The target is a YppE family protein from Neobacillus, possibly a single domain of it, and the binder was a minibinder of 64 residues.

Target sequence: MDHSLPMMSEKLLSFNHFMLKKYEETKESGMEGDFFNEVKPFADSVKEINDSWRAAALDWIGRERPKNLHPNQIDTVHDHMEQLSVQAFYPQTSRKRFLDASKSIEYVLTVLLNHLNK

Starting binder: MSEKREILKIILKILRKAKKKGKGISKPTFDFVLNIVRKFSDSKENKKIAKEILKIAKELLKRN

The two are predicted to dock like this:
Amino acid sequence: MDHSLPMMSEKLLSFNHFMLKKYEETKESGMEGDFFNEVKPFADSVKEINDSWRAAALDWIGRERPKNLHPNQIDTVHDHMEQLSVQAFYPQTSRKRFLDASKSIEYVLTVLLNHLNK
Amino acid sequence: MSEKREILKIILKILRKAKKKGKGISKPTFDFVLNIVRKFSDSKENKKIAKEILKIAKELLKRN
């Protein structure tokens, strides 16, 4: 057990904030990311935590049965994290869709962390 | 929608460039490409681009 659920959740929040900042830089510059040297290494780093987090979060929900936190929200965050970790480096990504996904990630992780910190 | 298609087109361009240079790709890079095409190919048009990406990625994996 190398990472706790609170630790992984906080790391994903940190990745979400980084991706949002990166996305704004990408949109401003109009320059595509360097796939092999920048995009893939970053996306791989996110995936490592994201996959472990999903498994742990689903297991925790099954045991604790928290109110107002559903497995579908975990799966949605997992999908958003995967997609945004690539999309943040490409100016072709819709601003509205990127920001909406980022806000959804922020909300679910904050709700989960509030449960975990009780 | 069209942004996922544009990202798939970028990946296709990158792999075509690697093929033209005679370069292969590693298994971890192939797996990364496979995951991306699975997640981004959510329409008929995107699935057509994804098939071409996988064709080239398989060729590049064999060179490695």
């Amino acid at each position: 057990m190398d990472h706790s659920l609170p630790m992984m959740s906080e790391k994903l929040l940190s990745f979400n904030h980084f991706m949002l900042k990166k996305y704004e830089e990408t949109k401003e510059s109009g320059m595509e990311g360097d796939f092999f040297n920048e995009v893939k290494p970053f996306a791989d780093s996110v995936k490592e935590i994201n996959d472990s987090w999903r498994a742990a979060a689903l297991d925790w929900i099954g045991r604790e049965r928290p109110k107002n936190l559903h497995p579908n929200q975990i799966d949605t965050v997992h999908d958003h994290m995967e997609q945004l970790s690539v999309q943040a480096f490409y100016p072709q990504t819709s601003r509205k869709r990127f920001l909406d996904a980022s806000k959804s990630i922020e909300y679910v992780l904050t709700v989960l962390l509030n449960h975990l910190n009780k | 929608m069209s942004e996922k298609r544009e990202i798939l087109k970028i990946i296709l361009k990158i792999l075509r460039k690697a093929k033209k240079k005679g370069k292969g790709i590693s298994k971890p890079t192939f797996d990364f490409v496979l995951n991306i095409v699975r997640k981004f190919s959510d329409s008929k048009e995107n699935k057509k681009i994804a098939k071409e990406i996988l064709k080239i990625a398989k060729e590049l994996l064999k060179r490695n």

The site was mostly helical. It included the target's aromatic Phe35 and Phe36, a mixed polar and hydrophobic stretch from His78 to Gln87, and Arg97, with Glu32, Tyr90 and Thr93 in loops. The binder faced it with two helices. All structures and changes in binding described here were predicted by computer, and none was measured in a lab.

## Step 1: K4R/I11E

In the binder's first helix, Lys4 grazed target Gln83 and Gln87, while Ile11 packed against target Phe35. With K4R/I11E, the predicted hold loosened greatly. No reliable pose emerged. Placing a carboxylate against an aromatic ring was a plausible cause, though neither mutation was tested alone. The starting design stayed.

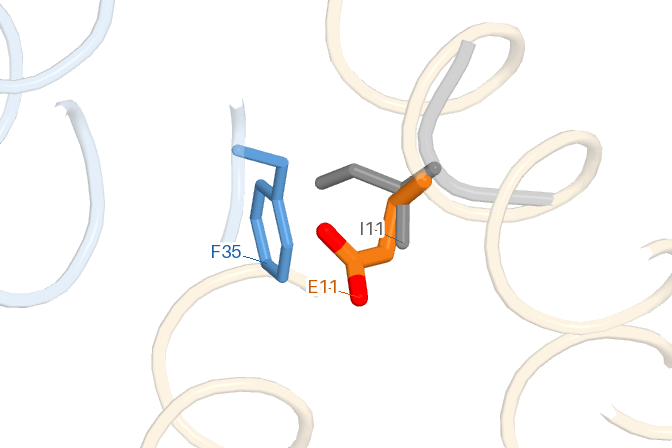
I11E laid onto the earlier pose beside target Phe35, with the old side chain gray, the new one orange and the target blue. Only one of the repeated predictions is pictured each time, with dashes for its possible hydrogen bonds; some don't hold up in repeat predictions, and the text doesn't count them.

## Step 2: I36Y

Ile36, in the binder's second helix, only brushed target Val86. Modelling I36Y suggested far better binding. The tyrosine packed on target Glu82 and Val86 and hydrogen-bonded to the Glu82 backbone, probably filling space that isoleucine could not reach. The pose also shifted: binder Glu3 left target Arg97, and the backbone of binder Met1 bonded to it instead. This became the best design so far.

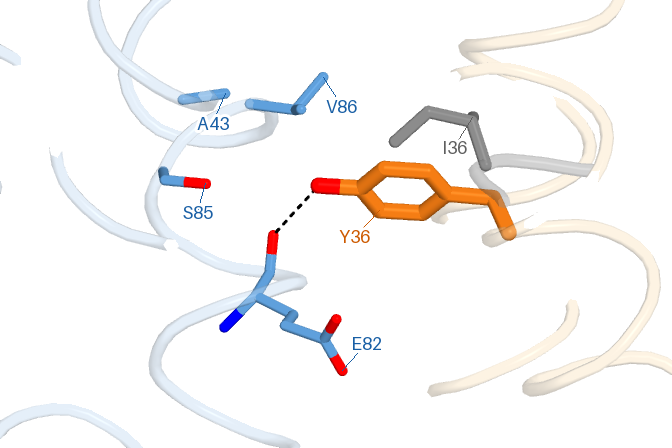
I36Y with target Ala43, Glu82, Ser85 and Val86.

## Step 3: E3V/I10M

In the first helix, Glu3 now hydrogen-bonded to target His80 and packed on Gln83, while Ile10 lay against target Tyr90. Following E3V/I10M, the binder was expected to bind much less tightly. Val3 touched target Gln83 and Arg97, and Met10 kept the Tyr90 contact, but binder Glu6 lost hydrogen bonds to target Gln87 and Ser94. Short, branched valine may have fitted poorly, although methionine could share the blame. Both were discarded.

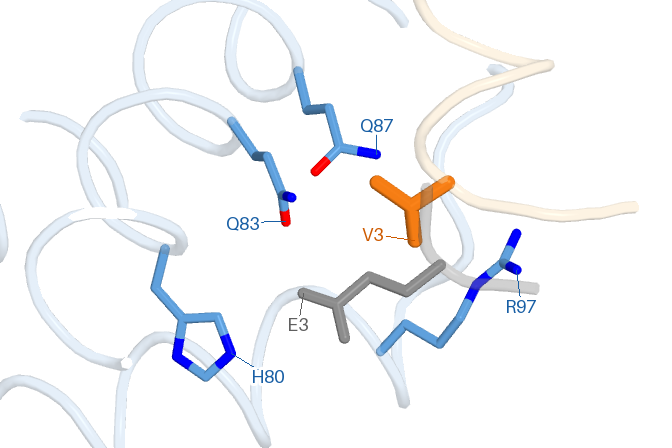
E3V with target His80, Gln83, Gln87 and Arg97.

## Step 4: K17E/K39R

Lys17, in the first helix, formed a salt bridge with target Glu32. Lys39, in the second, bridged to target Asp79 and Glu82 and hydrogen-bonded to His78. K17E/K39R amounted to a large predicted setback. Arg39 kept both salt bridges but not the hydrogen bond, and Glu17 had no stable partner. Reversing a charge near the acidic Glu32 seemed the likelier cause. The pair was dropped.

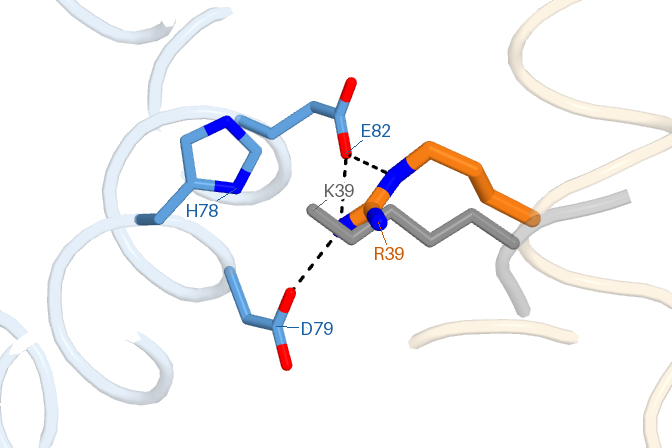
K39R with target His78, Asp79 and Glu82.

## Step 5: N35R/K39N

Asn35, in the second helix, hydrogen-bonded to target Glu82, which also paired with binder Lys39. With N35R/K39N in place, the modelled grip weakened sharply. Arg35 bridged to target Asp44 but came close to the like-charged Lys47, and Asn39 offered only a hydrogen bond to Glu82. Repulsion and the two lost salt bridges may both have contributed. Neither mutation was kept.

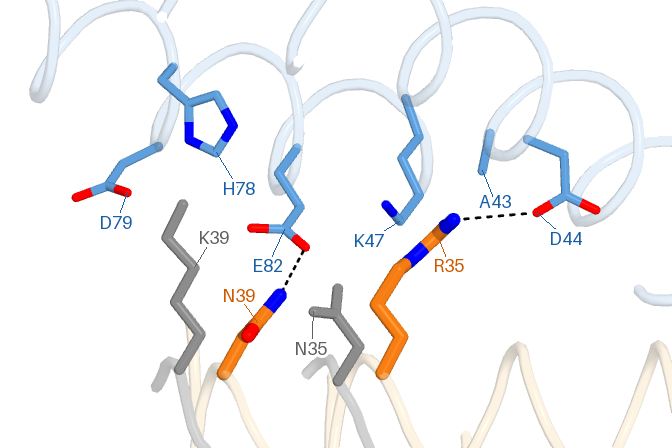
N35R/K39N with target Asp44, Lys47, Asp79 and Glu82.

## Step 6: E3Y/N35L

Binder Glu3 and Asn35 supplied hydrogen bonds to target His80 and Glu82, respectively. The calculation for E3Y/N35L pointed to far poorer binding, and no trustworthy pose was found. Leucine cannot hydrogen-bond through its side chain, and a rigid tyrosine may have been awkward at position 3, but their effects could not be separated. The pair was rejected.

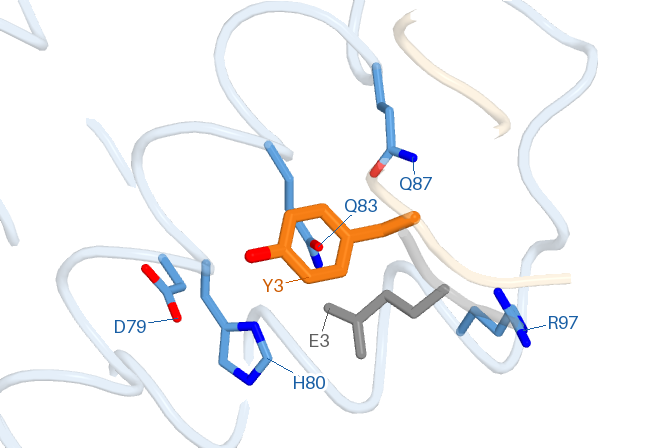
E3Y with target His80, Gln83, Gln87 and Arg97.

## Step 7: K39Q/F40M

Next to binder Lys39 and its salt bridges, Phe40 packed on target Asp79 and Gln83. After K39Q/F40M, predicted binding fell steeply, leaving no dependable pose. As in step 5, position 39 had lost its positive charge beside two target acids, though losing the flat ring at position 40 may also have mattered. Both were dropped.

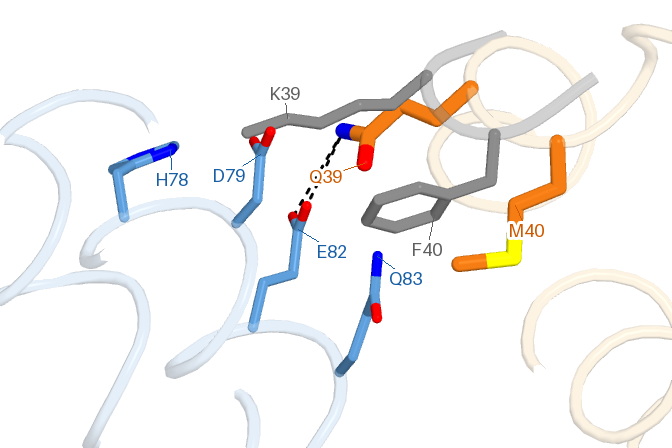
K39Q/F40M with target His78, Asp79, Glu82 and Gln83.

## Step 8: T29V/F40H

Thr29, in the second helix, lightly touched target Phe35, Phe36 and Lys40, while binder Phe40 rested on target Asp79 and Gln83. The computed verdict on T29V/F40H was a major loss. The binder could not be placed with confidence. Histidine is smaller and more polar than phenylalanine and perhaps packed less well, but valine's part was unknown. Neither was retained.

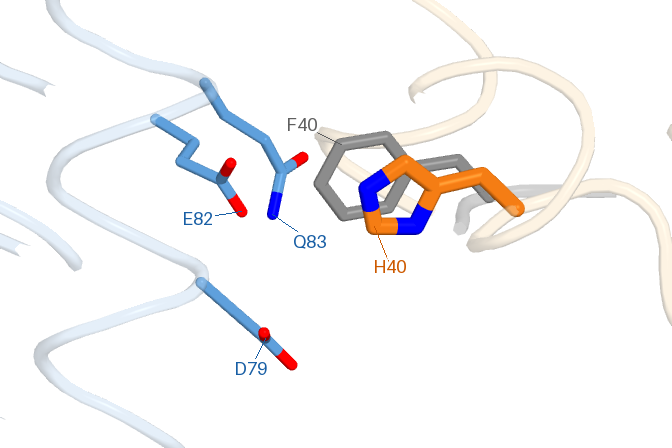
F40H laid onto the earlier pose, with target Asp79, Glu82 and Gln83.

## Step 9: M1F

Met1, at the binder's amino terminus, hydrogen-bonded through its backbone to target Arg97. Given M1F, the hold was predicted to loosen greatly. The ring packed on Arg97, but the backbone bond disappeared, as did binder Ile7's contact with target Val86. Other contacts formed, so the size of the loss was hard to explain, though the bulky ring may have displaced the helix end. Methionine stayed.

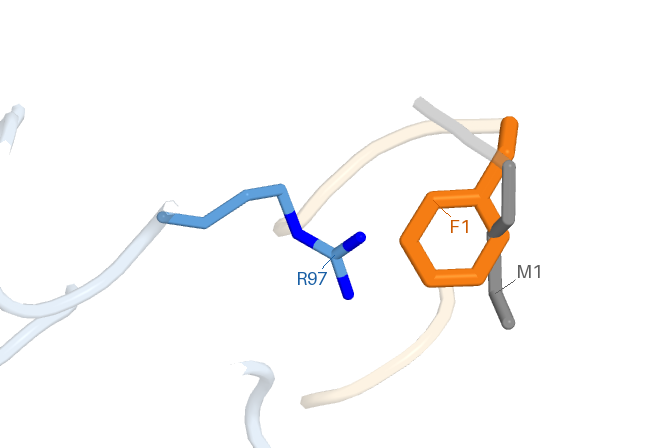
M1F with target Arg97.

## Step 10: I14V

Ile14, in the first helix, packed on target Phe35 and Tyr90. Modelling I14V indicated poorer binding. Valine, one carbon smaller, touched target Phe35 and Phe36 but no longer Tyr90, and binder Lys17 lost its salt bridge. The shorter reach may have been costly in this particular pose. The mutation was set aside.

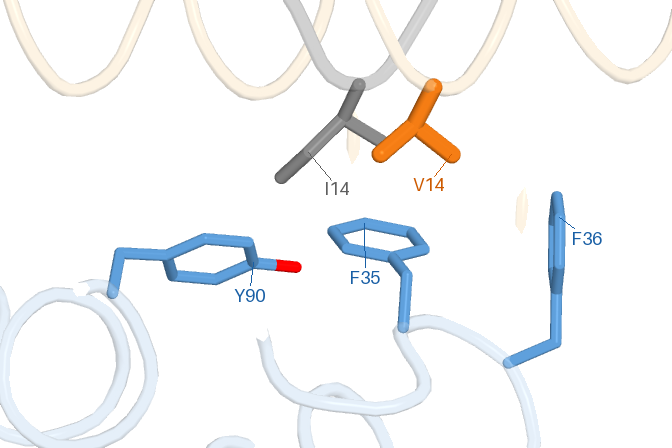
I14V with target Phe35, Phe36 and Tyr90.

## Step 11: Y36W

Binder Tyr36 packed on target Glu82 and Val86 and bonded to the Glu82 backbone. Following Y36W, much weaker binding was expected, and no credible pose remained. Tryptophan's double ring was probably too large for a space that accommodated a single ring. Tyrosine was kept.

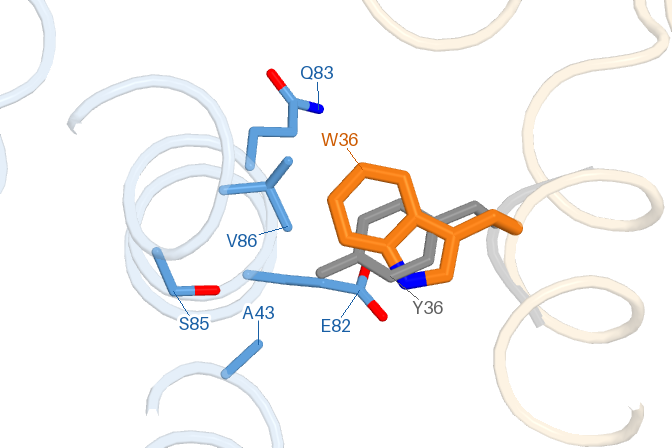
Y36W with target Ala43, Glu82, Gln83 and Val86.

## Step 12: E3M/T29E

Binder Glu3 contacted target His80 and Gln83, and binder Thr29 skimmed target Phe35, Phe36 and Lys40. E3M/T29E came out as a predicted improvement. Met3 spread across target Gln83, Leu84, Gln87 and Arg97, while Glu29 packed on target Phe36. Binder Ile11 and Leu15 gained contacts with the two target phenylalanines, although Ile14 left target Tyr90 and Lys17 left target Glu32.

Long, flexible methionine may have followed this surface better than valine or tyrosine could, but the gain belonged to the pair. This became the best design so far.

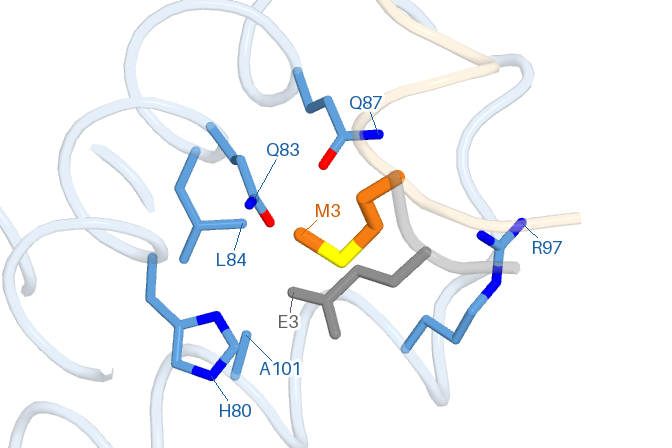
E3M with target Gln83, Leu84, Gln87 and Arg97.

## Step 13: I7Y/V33A

Ile7, in the first helix, packed on target Gln83, Val86 and Gln87. Val33, in the second, touched target Phe36. With I7Y/V33A, the modelled hold slackened considerably. Tyr7 kept the same partners, but Ala33 had none, and binder Met3 and Glu6 both lost target Gln87. Crowding at one position and a gap at the other were both plausible. The pair was discarded.

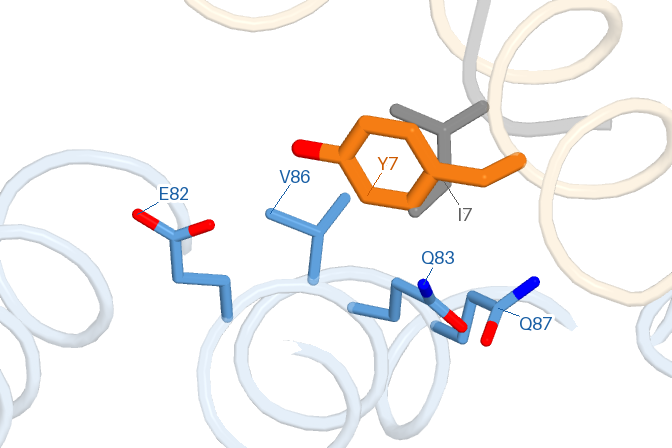
I7Y with target Gln83, Val86 and Gln87.

## Step 14: Y36F

In the best design so far, binder Tyr36 packed on target Val86 but no longer showed its hydrogen bond. The calculation for Y36F suggested essentially unchanged binding. Phenylalanine packed on target Glu82 and Val86, implying that the ring mattered more than the hydroxyl. With nothing gained, tyrosine stayed.

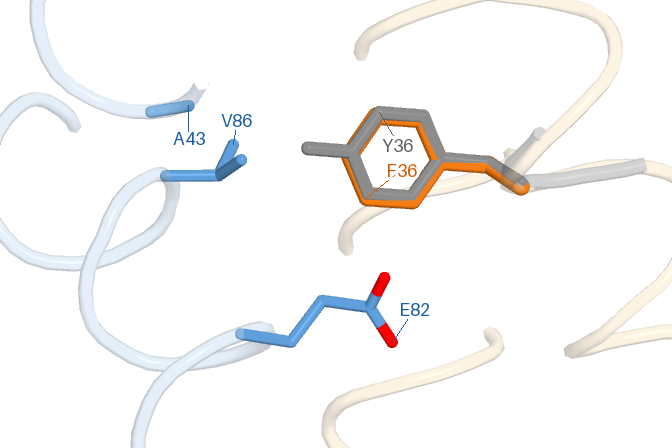
Y36F with target Ala43, Glu82 and Val86.

## Step 15: I25L/F32Q

Ile25, in the loop between the two helices, touched target Phe36. Binder Phe32 packed on target Phe35, Lys40 and Ala43. After I25L/F32Q, the binder was predicted to bind far less tightly and had no reliable pose. Replacing a well-packed ring with a polar amide was the more drastic change and the likelier cause, though it was not isolated. Both were rejected.

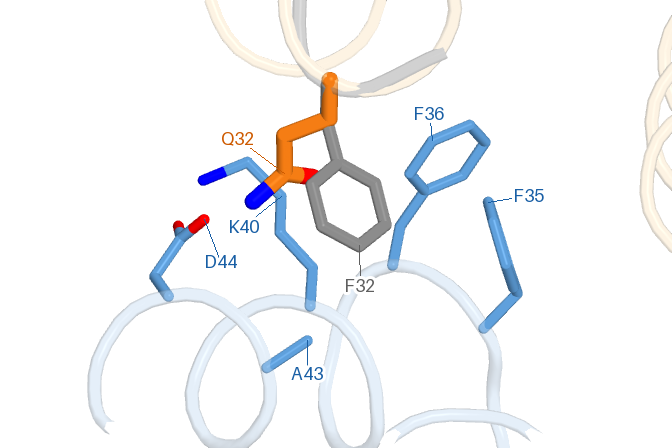
F32Q laid onto the earlier pose, with target Phe35, Phe36, Lys40 and Ala43.

## Step 16: I14V/K39R

Binder Ile14 now touched only target Phe35. Binder Lys39 bridged to target Glu82 but sat near the positive Lys47. In sum, I14V/K39R was a predicted gain. Val14 contacted both target phenylalanines, and Arg39 bridged to target Asp79 and Glu82 without that close approach to Lys47.

Both mutations had appeared in earlier losses, so context evidently mattered. Position 14 no longer had a Tyr90 contact to lose, and arginine, whose broad charged group suits neighboring acids, came without K17E. Neither could be credited alone. This became the best design so far.

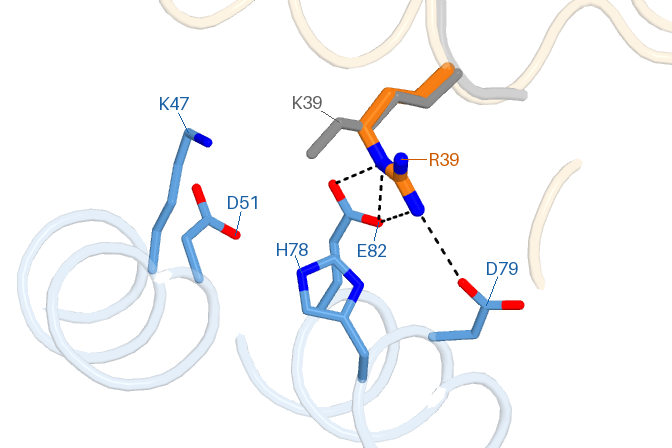
K39R with target Lys47, Asp79 and Glu82.

## Step 17: I7T/N35R

Binder Ile7 packed on target Gln83, Val86 and Gln87, and binder Asn35 bonded to target Glu82. With I7T/N35R, the predicted hold loosened. Thr7 kept Val86 and hydrogen-bonded to Gln87 but lost Gln83. Arg35 again reached target Asp44 at the price of approaching Lys47. The new polar contacts apparently did not repay what was lost, and neither mutation was kept.

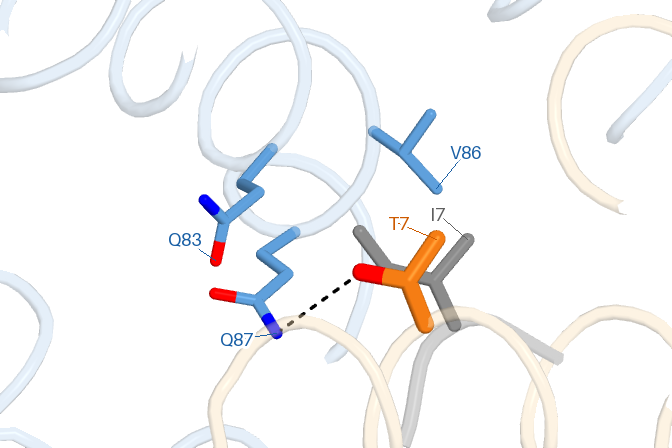
I7T with target Gln83, Val86 and Gln87.

## Step 18: I7T/A18V

Ile7 had the same three target partners, while Ala18, further along the first helix, had no steady contact. Modelling I7T/A18V suggested poorer binding. Thr7 again traded packing for a hydrogen bond to target Gln87, and Val18 found no partner. Two losses sharing I7T suggested that position 7 preferred the larger hydrophobic side chain, though threonine was never tested alone. The pair was dropped.

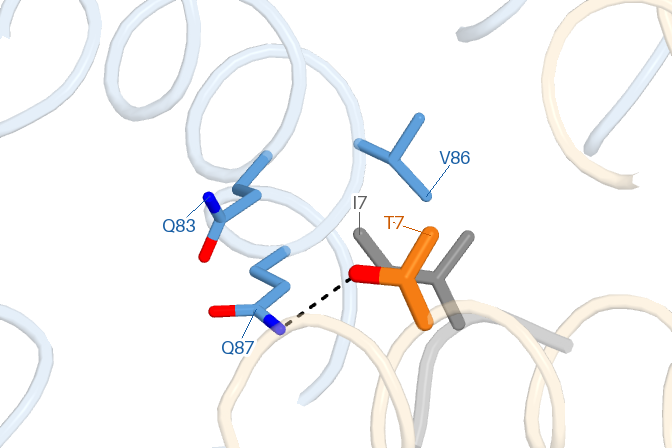
I7T with target Gln83, Val86 and Gln87.

## What this target wants

The best design overall came from step 16 and carried E3M/I14V/T29E/I36Y/K39R. It had a confidently modelled interface and was predicted to bind far better than the starting design.

Final binder: MSMKREILKIILKVLRKAKKKGKGISKPEFDFVLNYVRRFSDSKENKKIAKEILKIAKELLKRN

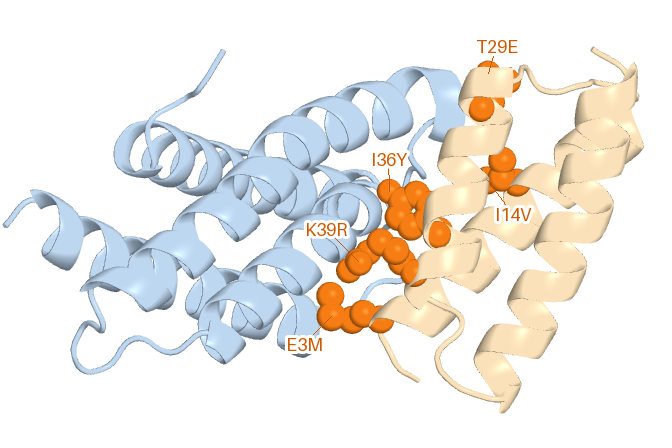
The final complex, with the target pale blue, the binder pale orange and the side chains that differ from the start as orange spheres.

The predictions favored a single aromatic ring at binder position 36, against target Val86. Tyrosine gave the only large gain and phenylalanine served about equally well, whereas isoleucine and tryptophan fared much worse.

They also favored hydrophobic cover for target Phe35 and Phe36, supplied by binder Ile11, Val14, Leu15, Ile25, Phe32 and Val33. Binder Met3 and Ile7 packed around target Gln83 and Gln87, Ile10 covered target Tyr90, and Met1 bonded through its backbone to target Arg97. At target Asp79 and Glu82, the preferred arrangement was a positive side chain at binder position 39, flanked by Asn35 and Phe40.

The changes to avoid, judged mostly from paired mutations, were polar replacements at binder positions 7, 11, 32 and 40, bulky rings at 1, 3 and 7, a neutral residue at 39, an acid at 17, and arginine at 35 beside target Lys47.